Mutating a minibinder against a zinc ribbon protein

The target is a zinc ribbon domain-containing protein from Bacteroidota.

Target sequence: MEVSMEREQVDYILVYFSYLMTSDEALALRHCTSSEKLATMTEGDREKMTPIYLSKGWLTDEKDALDLLKDGIDRFYQNVAERIMAEHADKVFMNKCPKCGRLARTPKARQCGHCGNEWR

Starting binder, the first template: SEERRLRALYRRLMNQALEQRPRLKSEAALRAFFDRLRREFGVTSEAQLAVLDRSFRDAAEEIFGQ

Backbone model:
């Protein structure tokens, strides 16, 4: 029985608990971000900048990091969040509204953005 | 995939702000930091500016507790 995490929960974990990523996960994420930026450039600029990005570590050719991306960026995000919850659940505070059960925008929020309930 | 880029922008802004938490002693300092990030990330479109504003508000709430 496998239940996929909601996108909202995945985004929350990756925003507020990104320090729990492994080195390979962090490198893979940087690689994806840099690749998207390079894709916005002209072909000539992309050819010029790619070796610079590699030398700076903004892109990687490391197999272990690239293997994390083999099923696409959305699956990668899901996998990272699931691993963090599997290994570091005790460090992750899921700030859920006590009235409606929806995830608040931030770990320290005192008001639900969905139903308006306030707590603390 | 503009949605993906905006989600990535939010994540990057929040990650940078939270990483600097020990050095950001006031909301004014946070505003100045976000002004730098606006320039550094080239935030220009209306959608990107909305993400920047949301990120600032969320970071302020998380760092200063209001």

All structures and binding effects here are computed predictions, not experimental findings.

Round 1. In the binder, Arg12 (helix 1) rests against target Thr33. On helix 3, Glu61 touches target Ala109, while Glu62 meets target Tyr16 and Pro107 and hydrogen-bonds to the Lys108 backbone. Does R12Q+E61W+E62R strengthen or weaken the modelled complex?

Prediction: It weakens it greatly, and no reliable pose emerges. Added bulk and positive charge may suit this basic target loop poorly, but no single mutation can be blamed.

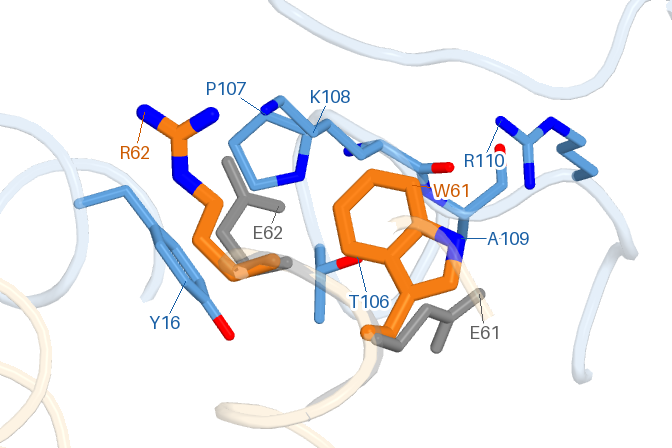
E62R and E61W laid onto the template's pose near target Tyr16 and Lys108, with old side chains gray, new ones orange and target residues blue. Each close-up shows one of several predicted models, with close polar atoms joined by dashes; the description keeps to bonds found in a majority of the models.

Round 2. Binder Arg7, on helix 1, lies against the target's own Arg7 and forms a salt bridge with target Asp11. Does predicted binding survive R7E intact?

Prediction: No, it weakens, and the binder's placement becomes uncertain. Repulsion from target Asp11 probably outweighs any relief from removing a like-charge pair.

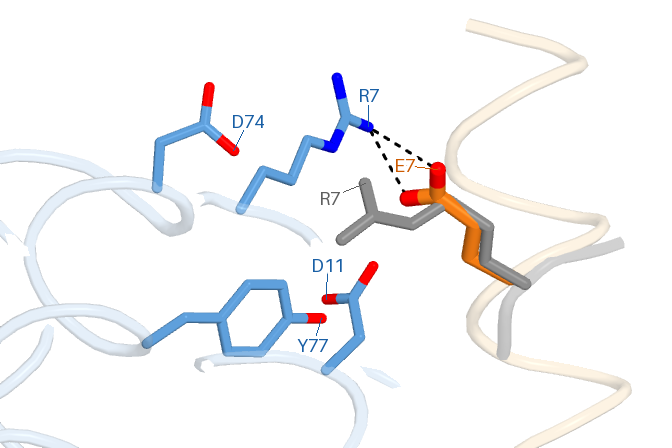
R7E beside target Arg7, Asp11 and Asp74.

Round 3. Binder Glu3 (helix 1) pairs with target Arg7, and binder Gly65, in the tail, grazes target Arg110. Would E3F+G65E be expected to raise or lower binding?

Prediction: Lower it sharply, with no dependable pose. Losing the salt bridge or glycine's flexibility could be responsible.

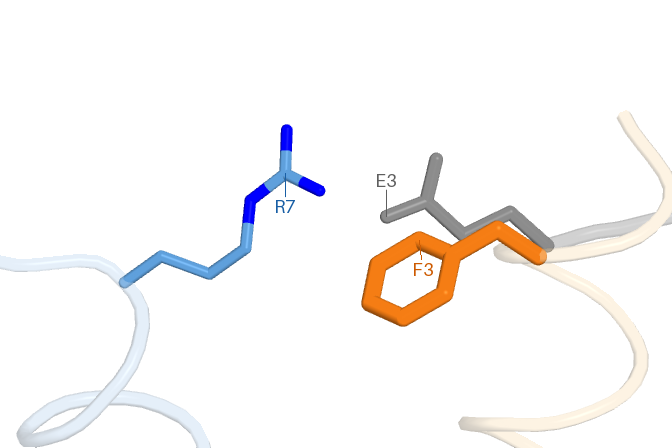
E3F laid onto the template's pose near target Arg7.

Round 4. Binder Arg11 lies against target Val15 and Leu29, binder Met14 against target Val15 and Tyr16, and binder Glu62 against target Tyr16, Pro107 and Lys108. Is predicted binding worse or better with R11E+M14A+E62I?

Prediction: Much worse, and the model cannot settle on a pose. Trimming Met14 plausibly removes nonpolar packing, though three contact sites change together.

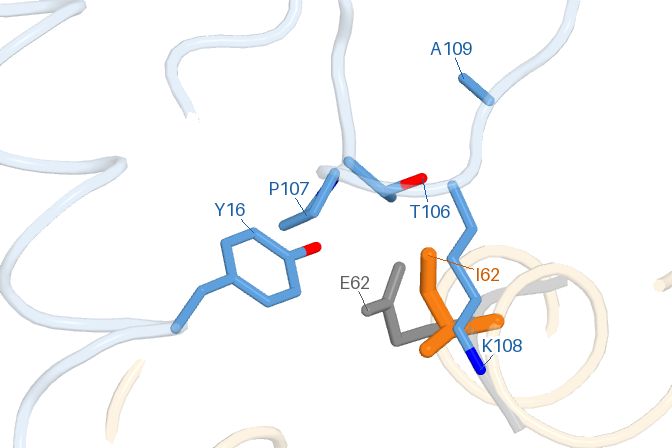
E62I laid onto the template's pose near target Tyr16, Pro107 and Lys108.

Round 5. Binder Ala8, on helix 1, has no lasting target contact, while binder Arg12 touches target Thr33. Is A8L+R12Q likely to hurt the interaction?

Prediction: Yes, badly, leaving no trustworthy pose. Leucine may need more room than position 8 offers, but this round cannot separate the mutations.

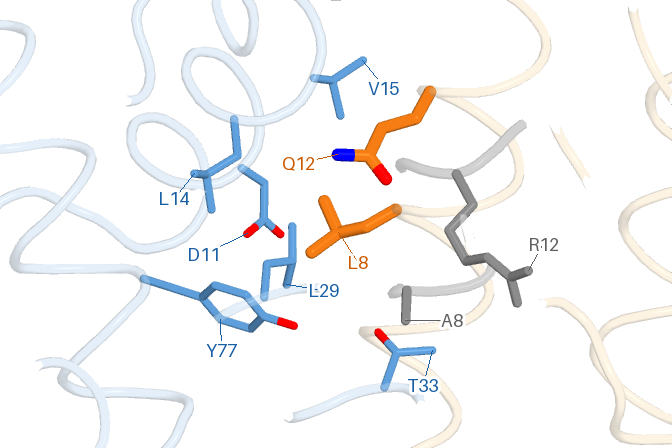
R12Q and A8L with target Leu14, Leu29 and Thr33.

Round 6. Along binder helix 1, Tyr10, Met14 and Leu18 cover the target's Val15–Tyr16 patch, with Tyr10 hydrogen-bonding to Tyr16. Should the Y10M+M14I+L18T variant bind worse than the template?

Prediction: Yes, far worse, with its position unresolved. Methionine lacks tyrosine's hydroxyl, and the two beta-branched replacements may fit both helix and patch less well.

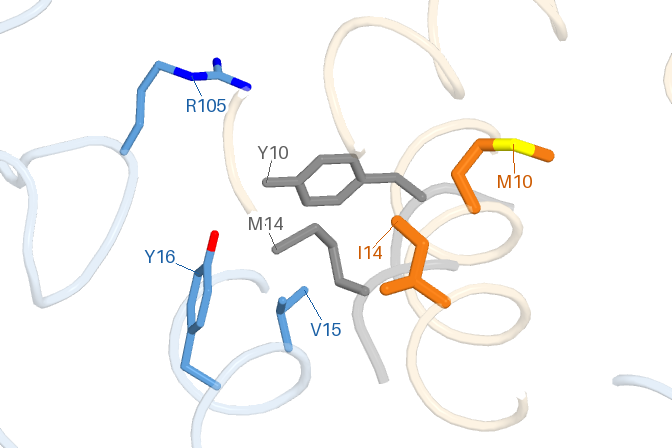
Y10M and M14I laid onto the template's pose near target Val15 and Tyr16.

Round 7. Binder Arg5 (helix 1) brushes target Glu36, and binder Leu18 leans on target Tyr16. Does R5A+L18W strengthen or weaken the modelled complex?

Prediction: It weakens it greatly, and no convincing pose appears. Tryptophan may be too large here, although losing Arg5 could also matter.

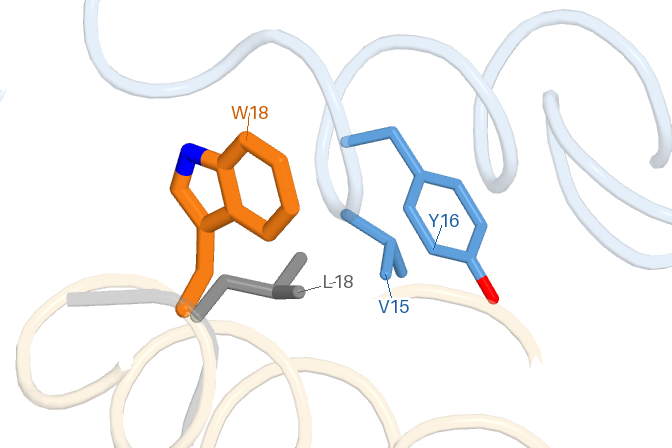
L18W laid onto the template's pose near target Val15 and Tyr16.

Round 8. Binder Arg7 touches target Arg7 and pairs with target Asp11, while binder Glu61 meets target Ala109. Does predicted binding survive R7K+E61M intact?

Prediction: Yes, essentially unchanged, and the template stays. Binder Lys7 keeps the Asp11 bridge and Met61 settles against target Lys108, though binder Glu3 loses its bridge to target Arg7. Retaining positive charge probably explains why lysine is tolerated where glutamate is not.

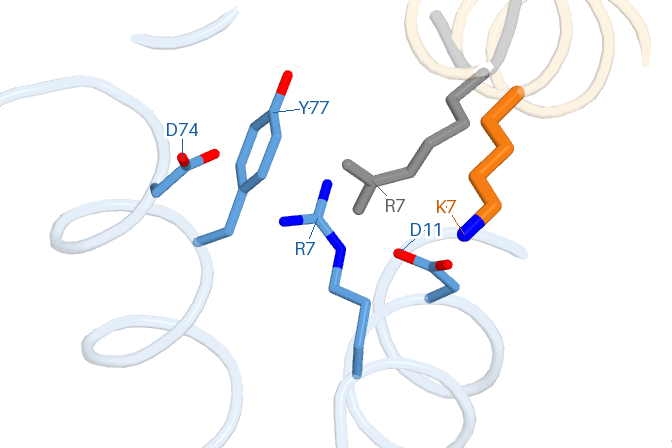
R7K beside target Arg7, Asp11 and Asp74.

Round 9. Binder Glu62 sits against target Tyr16, Pro107 and Lys108, hydrogen-bonding to the last. Would E62A be expected to raise or lower binding?

Prediction: Raise it substantially, and this becomes the template. Ala62 keeps a backbone hydrogen bond to target Lys108. Binder Glu61 gains a hydrogen bond to target Thr106, while binder Arg11 and Leu18 reach target Tyr77 and Val15, respectively. A small side chain probably lets the binder sit closer, consistent with the poor predictions for variants carrying arginine or isoleucine here.

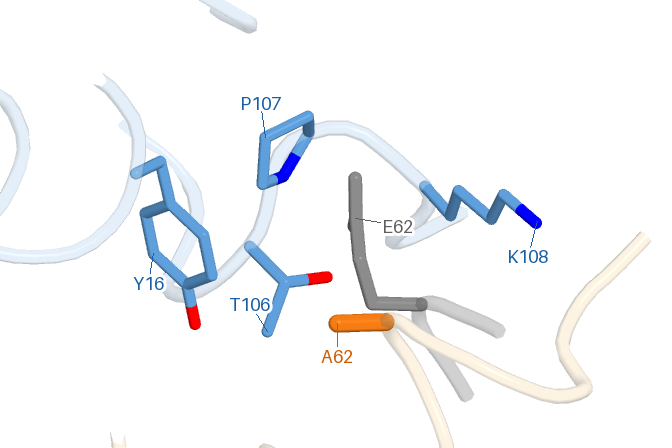
E62A among target Tyr16, Thr106, Pro107 and Lys108.

Round 10. Binder Arg4, on helix 1, touches target Ile73 and forms a salt bridge with target Asp74. Is predicted binding worse or better with R4S?

Prediction: Neither; it is about the same, and the mutation is not kept. Serine only skims target Asp74, so this bridge seems dispensable.

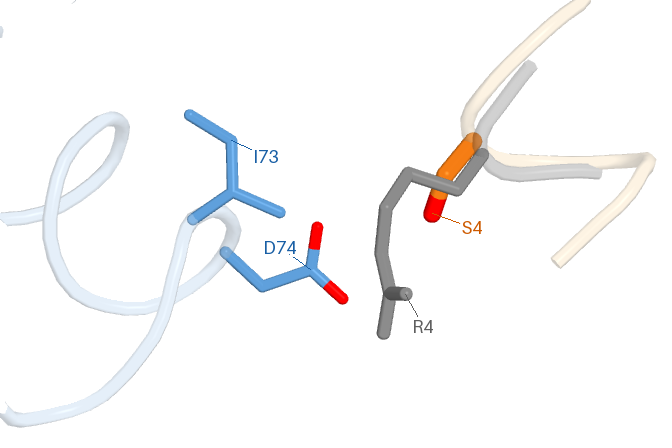
R4S near target Ile73 and Asp74.

Round 11. Binder Arg12 rests on target Thr33, whereas Gln16 and Gln20, further along helix 1, make no consistent target contact. Is R12Q+Q16A+Q20A likely to hurt the interaction?

Prediction: No, it should help, and all three join the template. Gln12 only grazes Thr33, the alanines stay clear of the target, and binder Arg11 loses target Tyr77. The contacts do not explain the gain, though alanine may stabilize the helix. Tolerance of R12Q here casts suspicion on its partners in rounds 1 and 5.

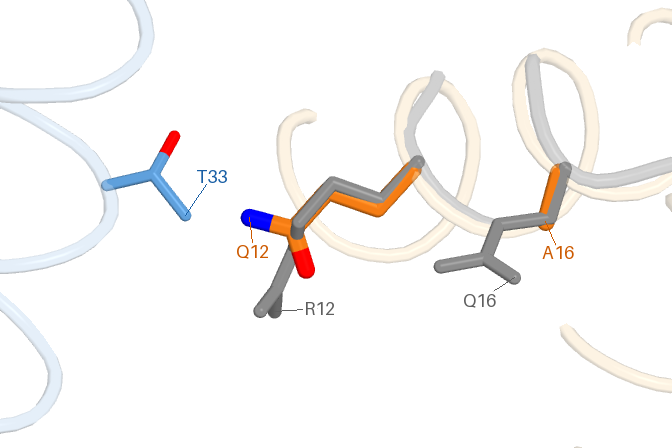
R12Q and Q16A with target Thr33.

Round 12. On binder helix 3, Asp58 touches target Thr106 and pairs with target Arg105, while Ala62 now nestles against target Tyr16 and Thr106. Should the D58E+A62T variant bind worse than the template?

Prediction: Yes, worse. Glu58 preserves aspartate's contacts. Thr62 keeps Tyr16 and makes a backbone hydrogen bond to target Lys108, but leaves Thr106, and binder Ile63 loses its backbone bond to Lys108. Crowding at position 62 would fit earlier rounds, although the longer Glu58 may contribute.

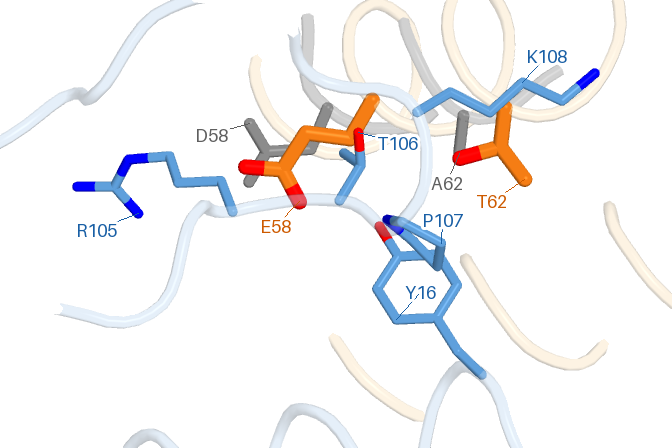
D58E and A62T beside target Tyr16, Arg105, Thr106 and Lys108.

Round 13. Binder Asn15 (helix 1) lightly touches target Leu14, Val15 and Ser18, and binder Arg39 (helix 2) has no regular target contact. Does N15H+R39V strengthen or weaken the modelled complex?

Prediction: It strengthens it, and both mutations are carried forward. His15 lies against target Val15 and hydrogen-bonds to the backbone of Leu14 and Val15, while Val39 stays off the interface. Binder Arg11 regains a hydrogen bond to target Tyr77, and binder Leu18 loses Val15. Histidine's polar ring plausibly helps by combining packing with hydrogen bonding, but it is not tested alone.

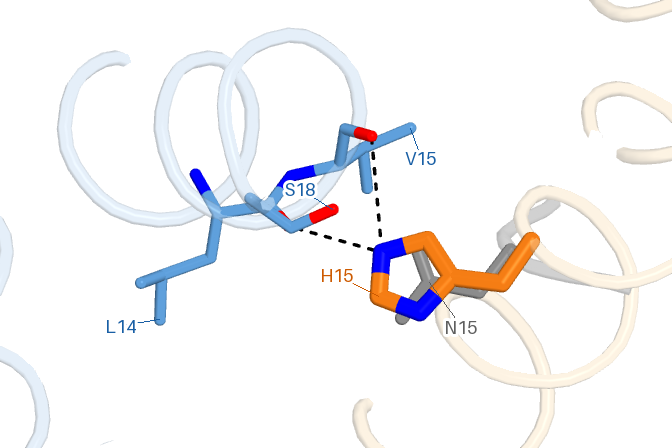
N15H beside target Leu14, Val15 and Ser18.

Round 14. Binder Arg4 now touches target Ile73 and bridges to Glu36 and Asp74. Binder Arg7 lies against target Arg7 and Tyr77 and bridges to Asp11 and Asp74. Does predicted binding survive R4Q+R7M intact?

Prediction: No, it weakens severely. Binder Gln4 merely brushes target Glu36 and Asp74, and Met7 touches Asp11 without a charge to pair with it. Given rounds 2, 8 and 10, the lost charge at position 7 is the likelier cause.

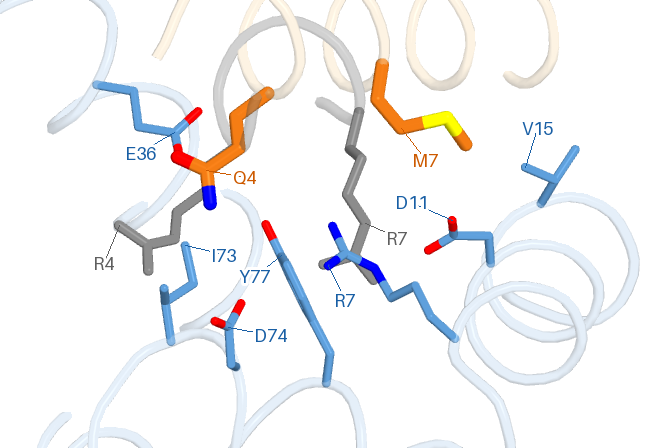
R7M and R4Q near target Asp11, Glu36 and Asp74.

Round 15. Binder Arg5 skims target Glu36 and Thr40, while binder Arg11 covers target Val15 and Leu29 and hydrogen-bonds to Tyr77. Would R5I+R11A be expected to raise or lower binding?

Prediction: Lower it considerably. Binder Ile5 meets target Glu36, and Ala11 retains only Leu29. Binder His15 loses its Val15 packing and its bond to target Leu14, while binder Glu40 finds target Arg30 and Trp58. This suggests a shifted pose, perhaps because alanine underfills position 11, though losing Arg5 may contribute.

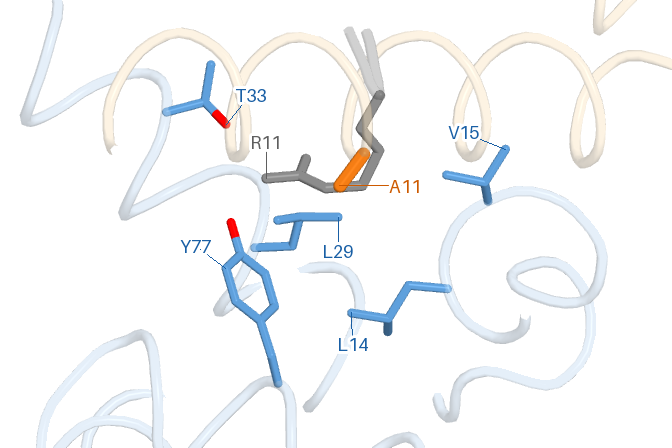
R11A among target Val15, Leu29 and Tyr77.

Round 16. Binder Arg4 contacts target Glu36, Ile73 and Asp74, and binder Arg11 contacts target Val15, Leu29 and Tyr77. Is predicted binding worse or better with R4S+R11I?

Prediction: Better, and both are kept. Binder Ser4 hydrogen-bonds to target Asp74, and Ile11 rests against target Tyr77. Binder Leu18 regains target Val15 as binder Tyr10 loses it, and binder Ala62 gains contact with target Tyr16. Isoleucine may supply nonpolar bulk that alanine and glutamate lack. R4S alone makes little difference on an earlier template, which points toward R11I without proving it.

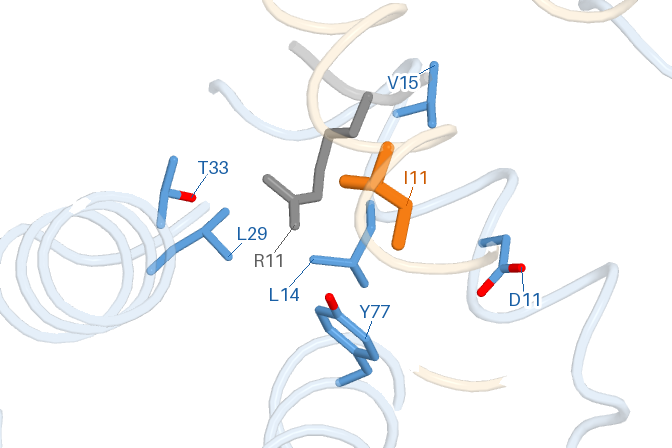
R11I among target Val15, Leu29 and Tyr77.

The best design overall carries R4S+R11I+R12Q+N15H+Q16A+Q20A+R39V+E62A. It has a confidently modelled interface and is predicted to bind far better than the starting binder.

Final sequence: SEESRLRALYIQLMHAALEARPRLKSEAALRAFFDRLRVEFGVTSEAQLAVLDRSFRDAAEAIFGQ

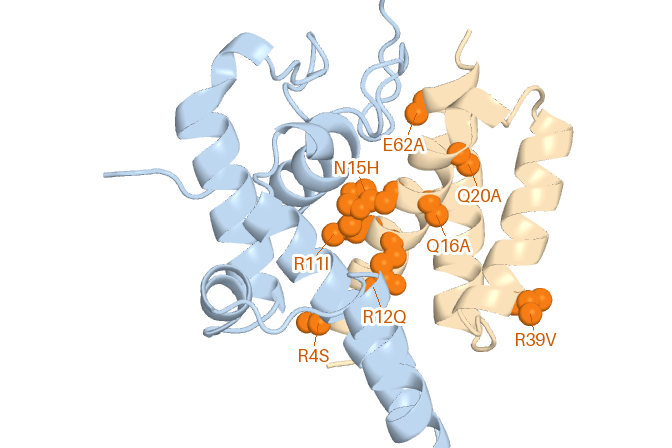
The whole final complex, with the target pale blue, the binder pale orange and side chains that differ from the start shown as orange spheres.

On binder helix 1, the predictions favor a positive side chain at position 7 facing target Asp11, nonpolar bulk at 11 against target Tyr77, and histidine at 15 by the backbone of target Leu14. Binder Met14 and Leu18 cover target Val15 and Tyr16, and binder Glu3 pairs with target Arg7. Serine suffices at position 4. On helix 3, they favor alanine at 62 against target Tyr16 and Thr106, with binder Asp58 retained opposite target Arg105.

The predictions disfavor a negative or neutral residue at binder position 7 and anything larger than alanine at 62. They also caution against leucine at 8, alanine at 11, and reshaping positions 10, 14 and 18, although these warnings rest on combined mutations.